The starting design was a 122-residue nanobody set against a DUF982 domain-containing protein from Xanthobacteraceae, or possibly one domain of it.

Target sequence: MKSIDISRHTDFRPQPVQIRVGSEDIEVRSLNCAIDLIRSLRHDRLGNYAEMLLVQLEAAREPEQQAKAWTAFRTWSTACGLDAQIARAA

Starting nanobody: QVQLVESGGGSVQPGESLRLSCQASGRLSDFFLMAWYRQAPGKQRELVARIVGRSNIKYGDSAWGRFTISRDNTRNTVYLQMTSLNVEDTAVYYCNGKTADLYIPFRTEDYWGRGTQVTVSS

Structure prediction before any mutation:
């Protein structure tokens, strides 16, 4: 197969999201890293929203879909209390 | 209860290589973060390498360019490949793993191995 599918995640370069998990500050720089992070967290406690987010992140092919998925990831991380700015103030 | 067990330490001469292993008693994929720290006598524990997920890696200043962290979830093992070792690398090396539950309130748990001694001497 040719590289016709190369428009997927490798070309998308969003503003990195800074998250804090426990005492660790983590920089997430790509859709693939966001997917990997969510999958590395305990799944049986993520609920339906995290599963829907994973589907959205994995399905994002076009730039608009990718930007929308990234926004959804950032929103989710804030709602979960993972935003490094807010977590450090607490 | 999850346990982390280090192996692969030993005595080597300057310039030689060692590979440290850290085996988890539970599923390694349940750790969002795995790390290697080290502590030399009379010094504070310092980060050597950290991996989040499968590919988000950070190295401490003393390890950069010489050490490589990797994880193999099928073997439940995290590795630290150390090359170009020098006397300043003499320390006890500790494996560290962190889990996170995104339950509200979410919790994190921190796990440490007992450490493995690395000695570099001429």
């Amino acid at each position: 197969m040719k590289s016709i599918d190369i428009s997927r995640h490798t070309d998308f370069r969003p503003q990195p999201v800074q998250i804090r998990v426990g005492s660790e500050d983590i920089e997430v720089r790509s859709l693939n890293c966001a997917i990997d992070l969510i999958r590395s967290l305990r799944h049986d406690r993520l609920g339906n929203y995290a599963e829907m987010l994973l589907v959205q992140l994995e399905a994002a092919r076009e730039p608009e879909q990718q930007a929308k998925a990234w926004t959804a990831f950032r929103t989710w991380s804030t709602a979960c209390g993972l935003d490094a700015q807010i977590a450090r103030a607490a | 209860q999850v346990q982390l067990v280090e192996s692969g330490g030993g005595s080597v001469q300057p310039g030689e290589s060692l590979r440290l292993s850290c085996q988890a008693s539970g599923r390694l994929s349940d750790f969002f973060l795995m790390a290697w720290y080290r502590q030399a006598p009379g010094k504070q524990r310092e980060l050597v390498a950290r991996i989040v997920g499968r590919s988000n890696i950070k190295y401490g200043d003393s390890a950069w360019g010489r050490f490589t962290i990797s994880r193999d979830n099928t073997r439940n093992t995290v590795y630290l490949q150390m090359t170009s070792l020098n006397v300043e690398d003499t320390a006890v090396y500790y494996c560290n793993g962190k889990t996170a539950d995104l339950y509200i309130p979410f919790r994190t748990e921190d796990y440490w191995g007992r450490g493995t001694q690395v000695t570099v001497s001429s």

Residues are numbered sequentially along each chain, not by an antibody scheme. All structures and binding outcomes here were computed, and none was measured.

In CDR1, F32 lay between a strand and a helix of the target, against V21, I26, S40 and L41. The nanobody's R50 and K98 formed salt bridges with target E24, while its L33 rested against the same glutamate. CDR2 ran beside target D25 through E27 and reached D36. CDR3 met the target's R42 loop and a hydrophobic patch that included L46, W76 and L82.

## Round 1: D30G, N56S and R107E

Three swaps went in together. D30 in CDR1 grazed target S40 and R42, N56 in CDR2 hydrogen-bonded to the backbone of target E27, and R107 in CDR3 had no consistent partner. The combination was predicted to preserve binding, and the starting design was kept.

S56 lost the hydrogen bond and only brushed target I4, E27 and C33. G30 grazed target R42, and E107 found no partner. Either these side chains mattered little or their effects cancelled.

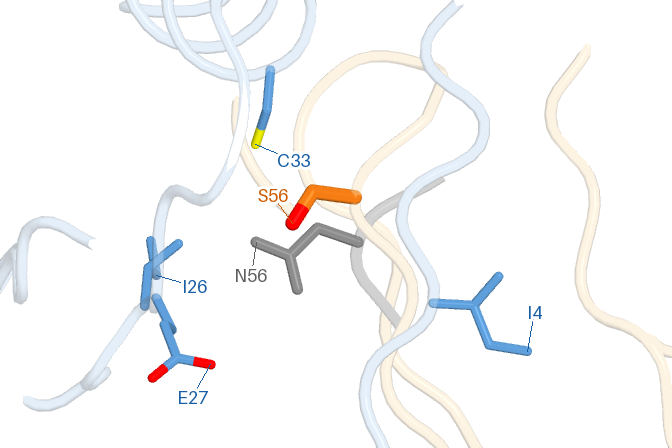
N56S beside target I4, I26, E27 and C33, with the old side chain in gray, the new one in orange and target residues in blue. Throughout, dashed lines are the polar contacts of just the one model drawn; the text counts only contacts that most of the models share.

## Round 2: R54K

R54 in CDR2 lay against target D36 and hydrogen-bonded to it through its own backbone. On this prediction, R54K would make binding stronger, and it gave the best design so far.

Lysine kept both interactions and the positive charge, while the salt bridge from nanobody D101 to target R42 disappeared. A slimmer side chain may have fitted more easily beside the helix, but the contacts did not explain the gain.

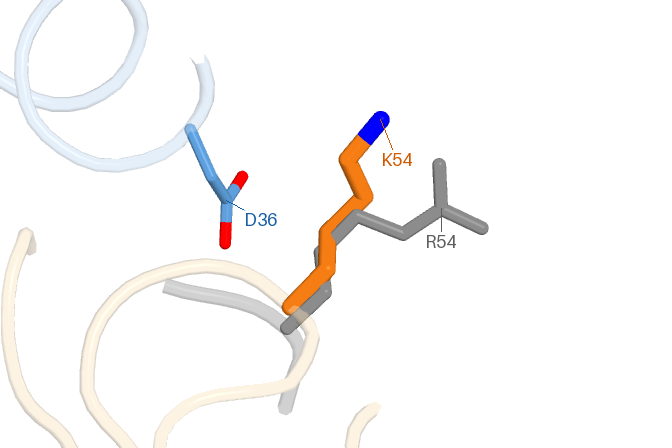
R54K beside target D36.

## Round 3: F32P

This swap put proline in place of the CDR1 ring that touched target V21, I26, S40 and L41. In the model the change seemed to hurt badly, and it was dropped.

No reliable binding arrangement emerged. Proline offers much less hydrophobic surface and constrains the backbone, so it probably could not bridge the strand and helix as phenylalanine had.

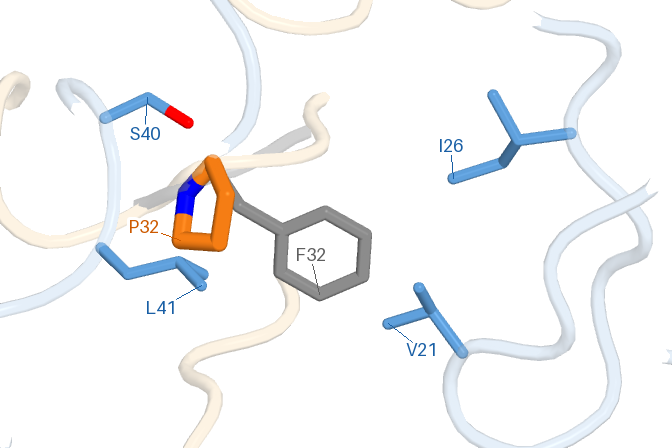
F32P with target V21, I26, S40 and L41.

## Round 4: F32V

Valine was next to replace F32 against target V21, I26, S40 and L41. Built into the best design so far, F32V was predicted to loosen binding and was not kept.

V32 reached only the helix side, target S40 and L41. Nanobody L33 and K98 picked up target I26 and V21, and framework Y37 hydrogen-bonded to target E24. However, R50 and K98 both lost their salt bridges to that glutamate, and R50 lost its bond to the target's D25 backbone. The large ring seemed to have held the neighbouring polar contacts in register.

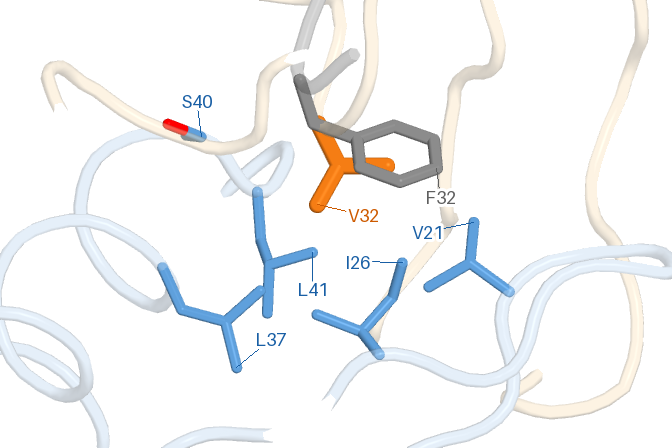
F32V with target V21, I26, L37, S40 and L41.

## Round 5: S29Y, F32L and N56V

S29 in CDR1 skimmed target S40, F32 spanned the target's strand and helix, and N56 bonded to the target's E27 backbone. Together, the three swaps were expected to make binding much weaker, and all were discarded.

The complex was too uncertain to read contacts from. Losing the ring was a plausible cause, given the other swaps at 32, but the added tyrosine or the nonpolar valine could also have contributed.

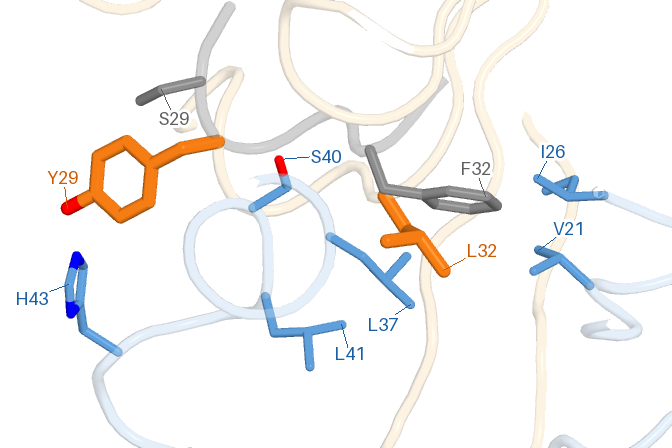
F32L and S29Y with target V21, I26, L37, S40, L41 and H43.

## Round 6: G53H

G53 in CDR2 made only glancing contact with D36 and S40 on the target helix. The G53H change seemed to hurt computed binding, so glycine stayed.

The model could not place this variant with confidence. There may have been no room for a ring so near the helix, or the loop may have needed a backbone shape that glycine adopts easily.

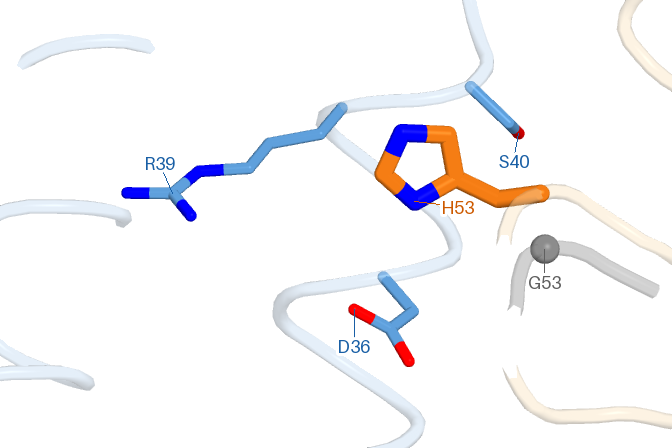
G53H near target D36, R39 and S40.

## Round 7: K98V

K98 in CDR3 lay along target E24 and formed a salt bridge with it. K98V loosened predicted binding sharply and was rejected.

No dependable pose remained. Valine has neither the reach nor the charge of lysine, so it probably left the glutamate short of a partner within the interface.

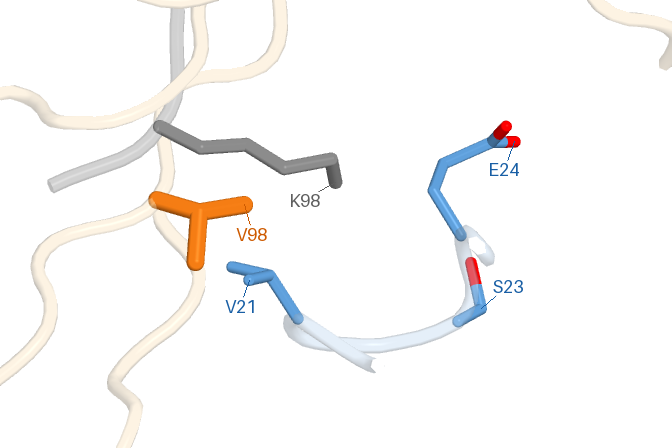
K98V with target V21, S23 and E24.

## Round 8: N56Q

This swap lengthened by one carbon the CDR2 amide side chain at 56, where the nanobody hydrogen-bonded to the target's E27 backbone. By the calculation, N56Q would make binding weaker, and asparagine was retained.

Q56 kept the bond. Elsewhere, nanobody Y37 gained a hydrogen bond to target E24 and D101 regained its salt bridge to target R42, but K98 lost its salt bridge to target E24. The extra length may have shifted the nanobody enough to break that pair.

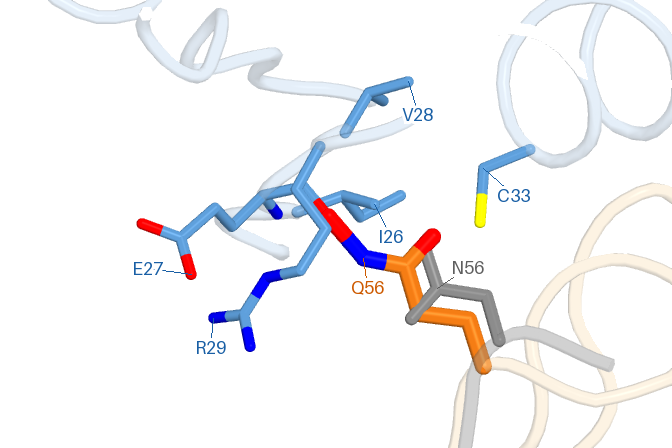
N56Q with target I26, E27, V28, R29 and C33.

## Round 9: L33F

L33 in CDR1 rested against target E24. Replacing it with phenylalanine seemed to hurt in the prediction, and the swap was set aside.

The pose was uncertain, leaving no contacts to interpret. A larger ring could have crowded the spot where the nanobody's R50 and K98 converged on the glutamate.

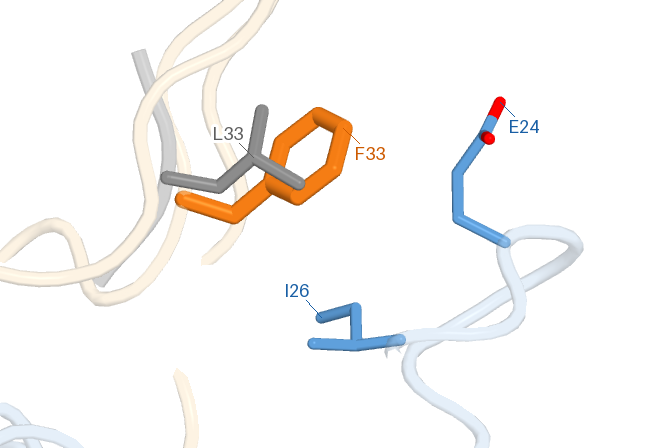
L33F beside target E24 and I26.

## Round 10: L33I, G53I and Y103T

These swaps touched all three CDRs. L33 contacted target E24, G53 skimmed target D36 and S40, and Y103 lay against target R45. In the best design so far, the set was predicted to loosen binding severely, and none of it was kept.

The model found no convincing complex. Bulk at 53 was a reasonable suspect after the histidine result, but that effect could not be separated from the altered branching at 33 or the lost ring at 103.

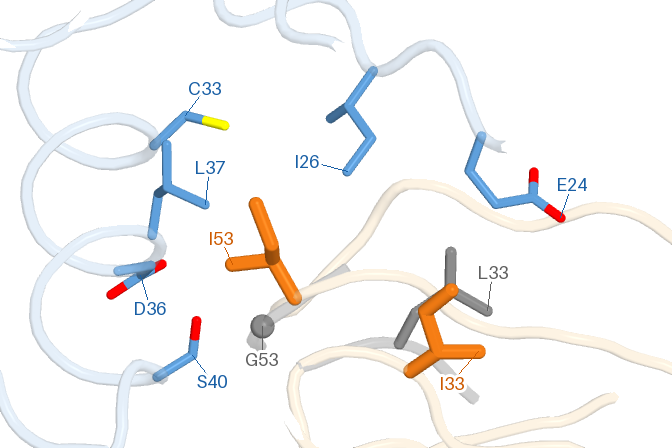
G53I and L33I with target E24, I26, C33, D36, L37 and S40.

## Round 11: N56D

Here a carboxylate of nearly the same shape replaced the amide of N56, the CDR2 partner of the target's E27 backbone. On this prediction, N56D would make binding weaker, so it was dropped.

No trustworthy pose was obtained. Aspartate's side chain cannot donate a hydrogen bond, and it brought negative charge near an acidic stretch of the target. Since the serine-containing variant had fared acceptably without the bond, charge seemed the likelier problem.

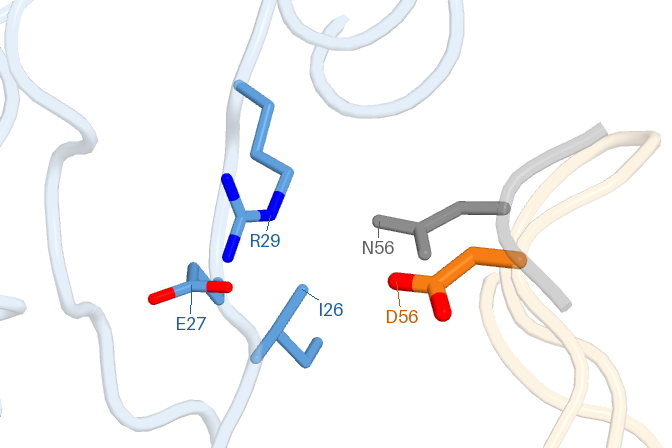
N56D near target I26, E27 and R29.

## Round 12: K58L

K58, toward the end of CDR2, had no lasting contact with the target. The K58L change seemed to help modelled binding, and it joined R54K in the best design so far.

L58 settled against target M1 and S3. Nanobody D101 recovered its salt bridge with target R42, and F106 reached target V21. Leucine probably offered the target's N-terminal segment a better surface than a flexible, charged lysine next to target K2.

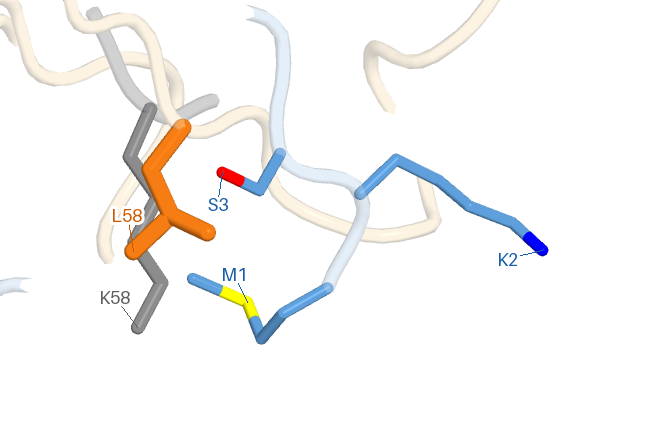
K58L with target M1, K2 and S3.

## Round 13: L33F

Phenylalanine again replaced L33 beside target E24, now with K58L present. The swap was once more predicted to loosen binding, and leucine stayed.

This time the contacts could be read, and F33 still touched target E24. Nanobody F32 gained target L37, and S55 gained hydrogen bonds to target D36. In CDR3, however, K98 no longer lay against target E24, and T108 left target V21. That fitted the idea of a ring crowding its neighbours.

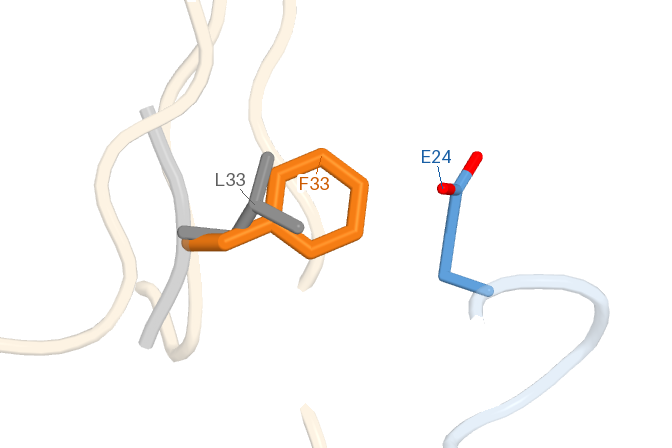
L33F beside target E24.

## Round 14: L102P

By now L102 in CDR3 touched target L41, H43 and W76 and made a backbone-to-backbone hydrogen bond with target R42. L102P was expected to make binding stronger, and it was carried forward.

P102 lay against target R45 and L46 instead. Both it and nanobody A100 lacked the earlier backbone bonds to target R42, and F106 left target V21, while S55 gained a hydrogen bond to target D36. Proline may have stiffened the loop usefully, but these contacts did not clearly account for the improvement.

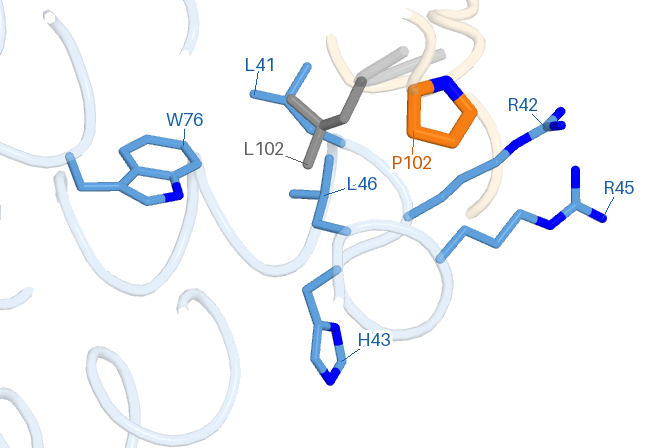
L102P with target L41, R42, H43, R45, L46 and W76.

## Round 15: A100S

A100 in CDR3 now only brushed target V21 and L41. The A100S change seemed to do essentially nothing to predicted binding, and alanine was kept.

Serine made similarly faint contacts and also grazed target R42. Its hydroxyl apparently found no useful partner.

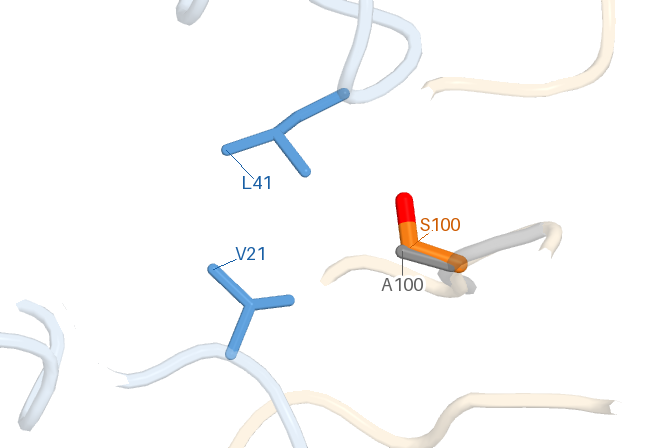
A100S near target V21 and L41.

## Round 16: D101S

D101 in CDR3 had earlier paired with target R42 but had no persistent contact in the proline-containing loop. D101S was predicted to preserve binding, and the best design so far was unchanged.

S101 was equally disengaged, which suggested that the charge was dispensable in this loop arrangement.

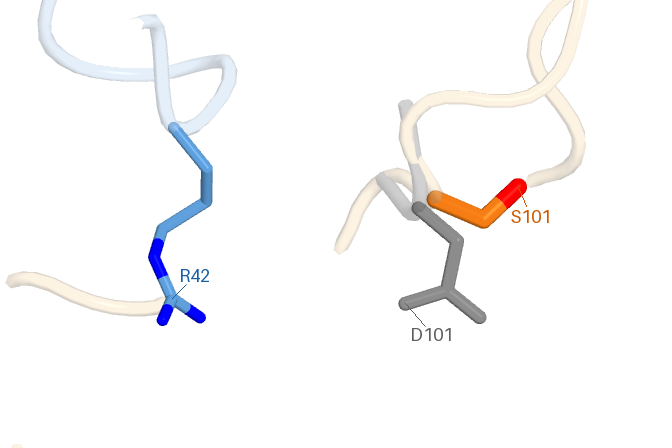
D101S near target R42.

## Round 17: T99I, P102I and F106D

All three swaps fell in CDR3. T99 had no regular partner, P102 touched target R45 and L46, and F106 lay against target L41 and L82. On this prediction, the trio would make binding stronger, and it was adopted.

I99 met target R42. I102 nestled against target I38, L41 and W76, and both it and nanobody A100 made backbone bonds to target R42. Nanobody Y103 now lay against target L46 and hydrogen-bonded to its backbone. Meanwhile, D106 only skimmed target G22, and S55 lost its bond to target D36. The loop seemed to have reseated, combining hydrophobic burial with backbone pairing, though no single swap could take the credit.

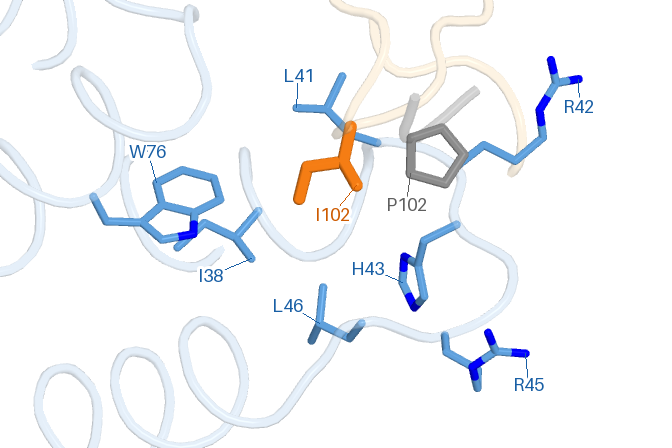
P102I with target I38, L41, R42, H43, R45, L46 and W76.

## What the target wants

The best design overall came from round 17 and differed from the start by R54K, K58L, T99I, L102I and F106D. Its modelled interface was confident, and its predicted binding was far better than the starting design's.

Final nanobody: QVQLVESGGGSVQPGESLRLSCQASGRLSDFFLMAWYRQAPGKQRELVARIVGKSNILYGDSAWGRFTISRDNTRNTVYLQMTSLNVEDTAVYYCNGKIADIYIPDRTEDYWGRGTQVTVSS

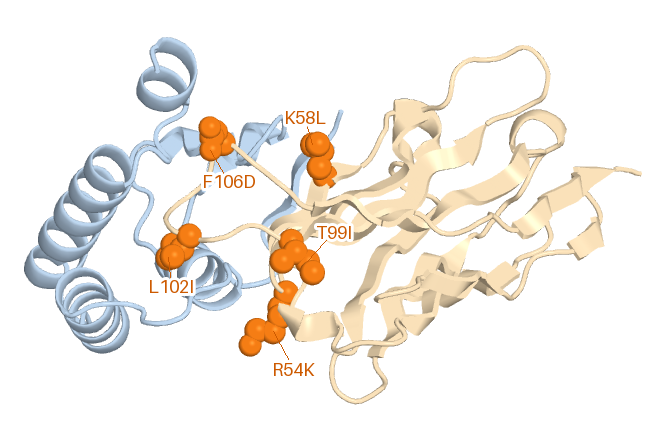
The whole final complex, with the target in pale blue, the nanobody in pale orange and side chains that differ from the start as orange spheres.

The predictions favored a core of phenylalanine at nanobody position 32, spanning target V21, I26, S40 and L41, and positive side chains at 50 and 98 around target E24, with leucine beside them at 33. Arginine 50 was never varied, so its role rested on contacts alone.

In CDR2 they favored glycine at 53, lysine over arginine at 54, a short neutral polar residue at 56 and leucine at 58. In the final model, the backbones of nanobody S55, I57 and Y59 paired with target I6, I4 and K2, much like neighbouring strands of a sheet.

In CDR3 they favored a nonpolar residue at 102, with the best design placing isoleucine against target I38, L41 and W76, and Y103 against target L46 and C80. Target R42 was held by backbone bonds, by nanobody I99 and by a salt bridge from E109. Positions 100 and 101 tolerated serine when tested.

The predictions argued against shrinking nanobody F32, enlarging L33 or G53, removing the long positive side chain at 98, and making N56 longer or acidic.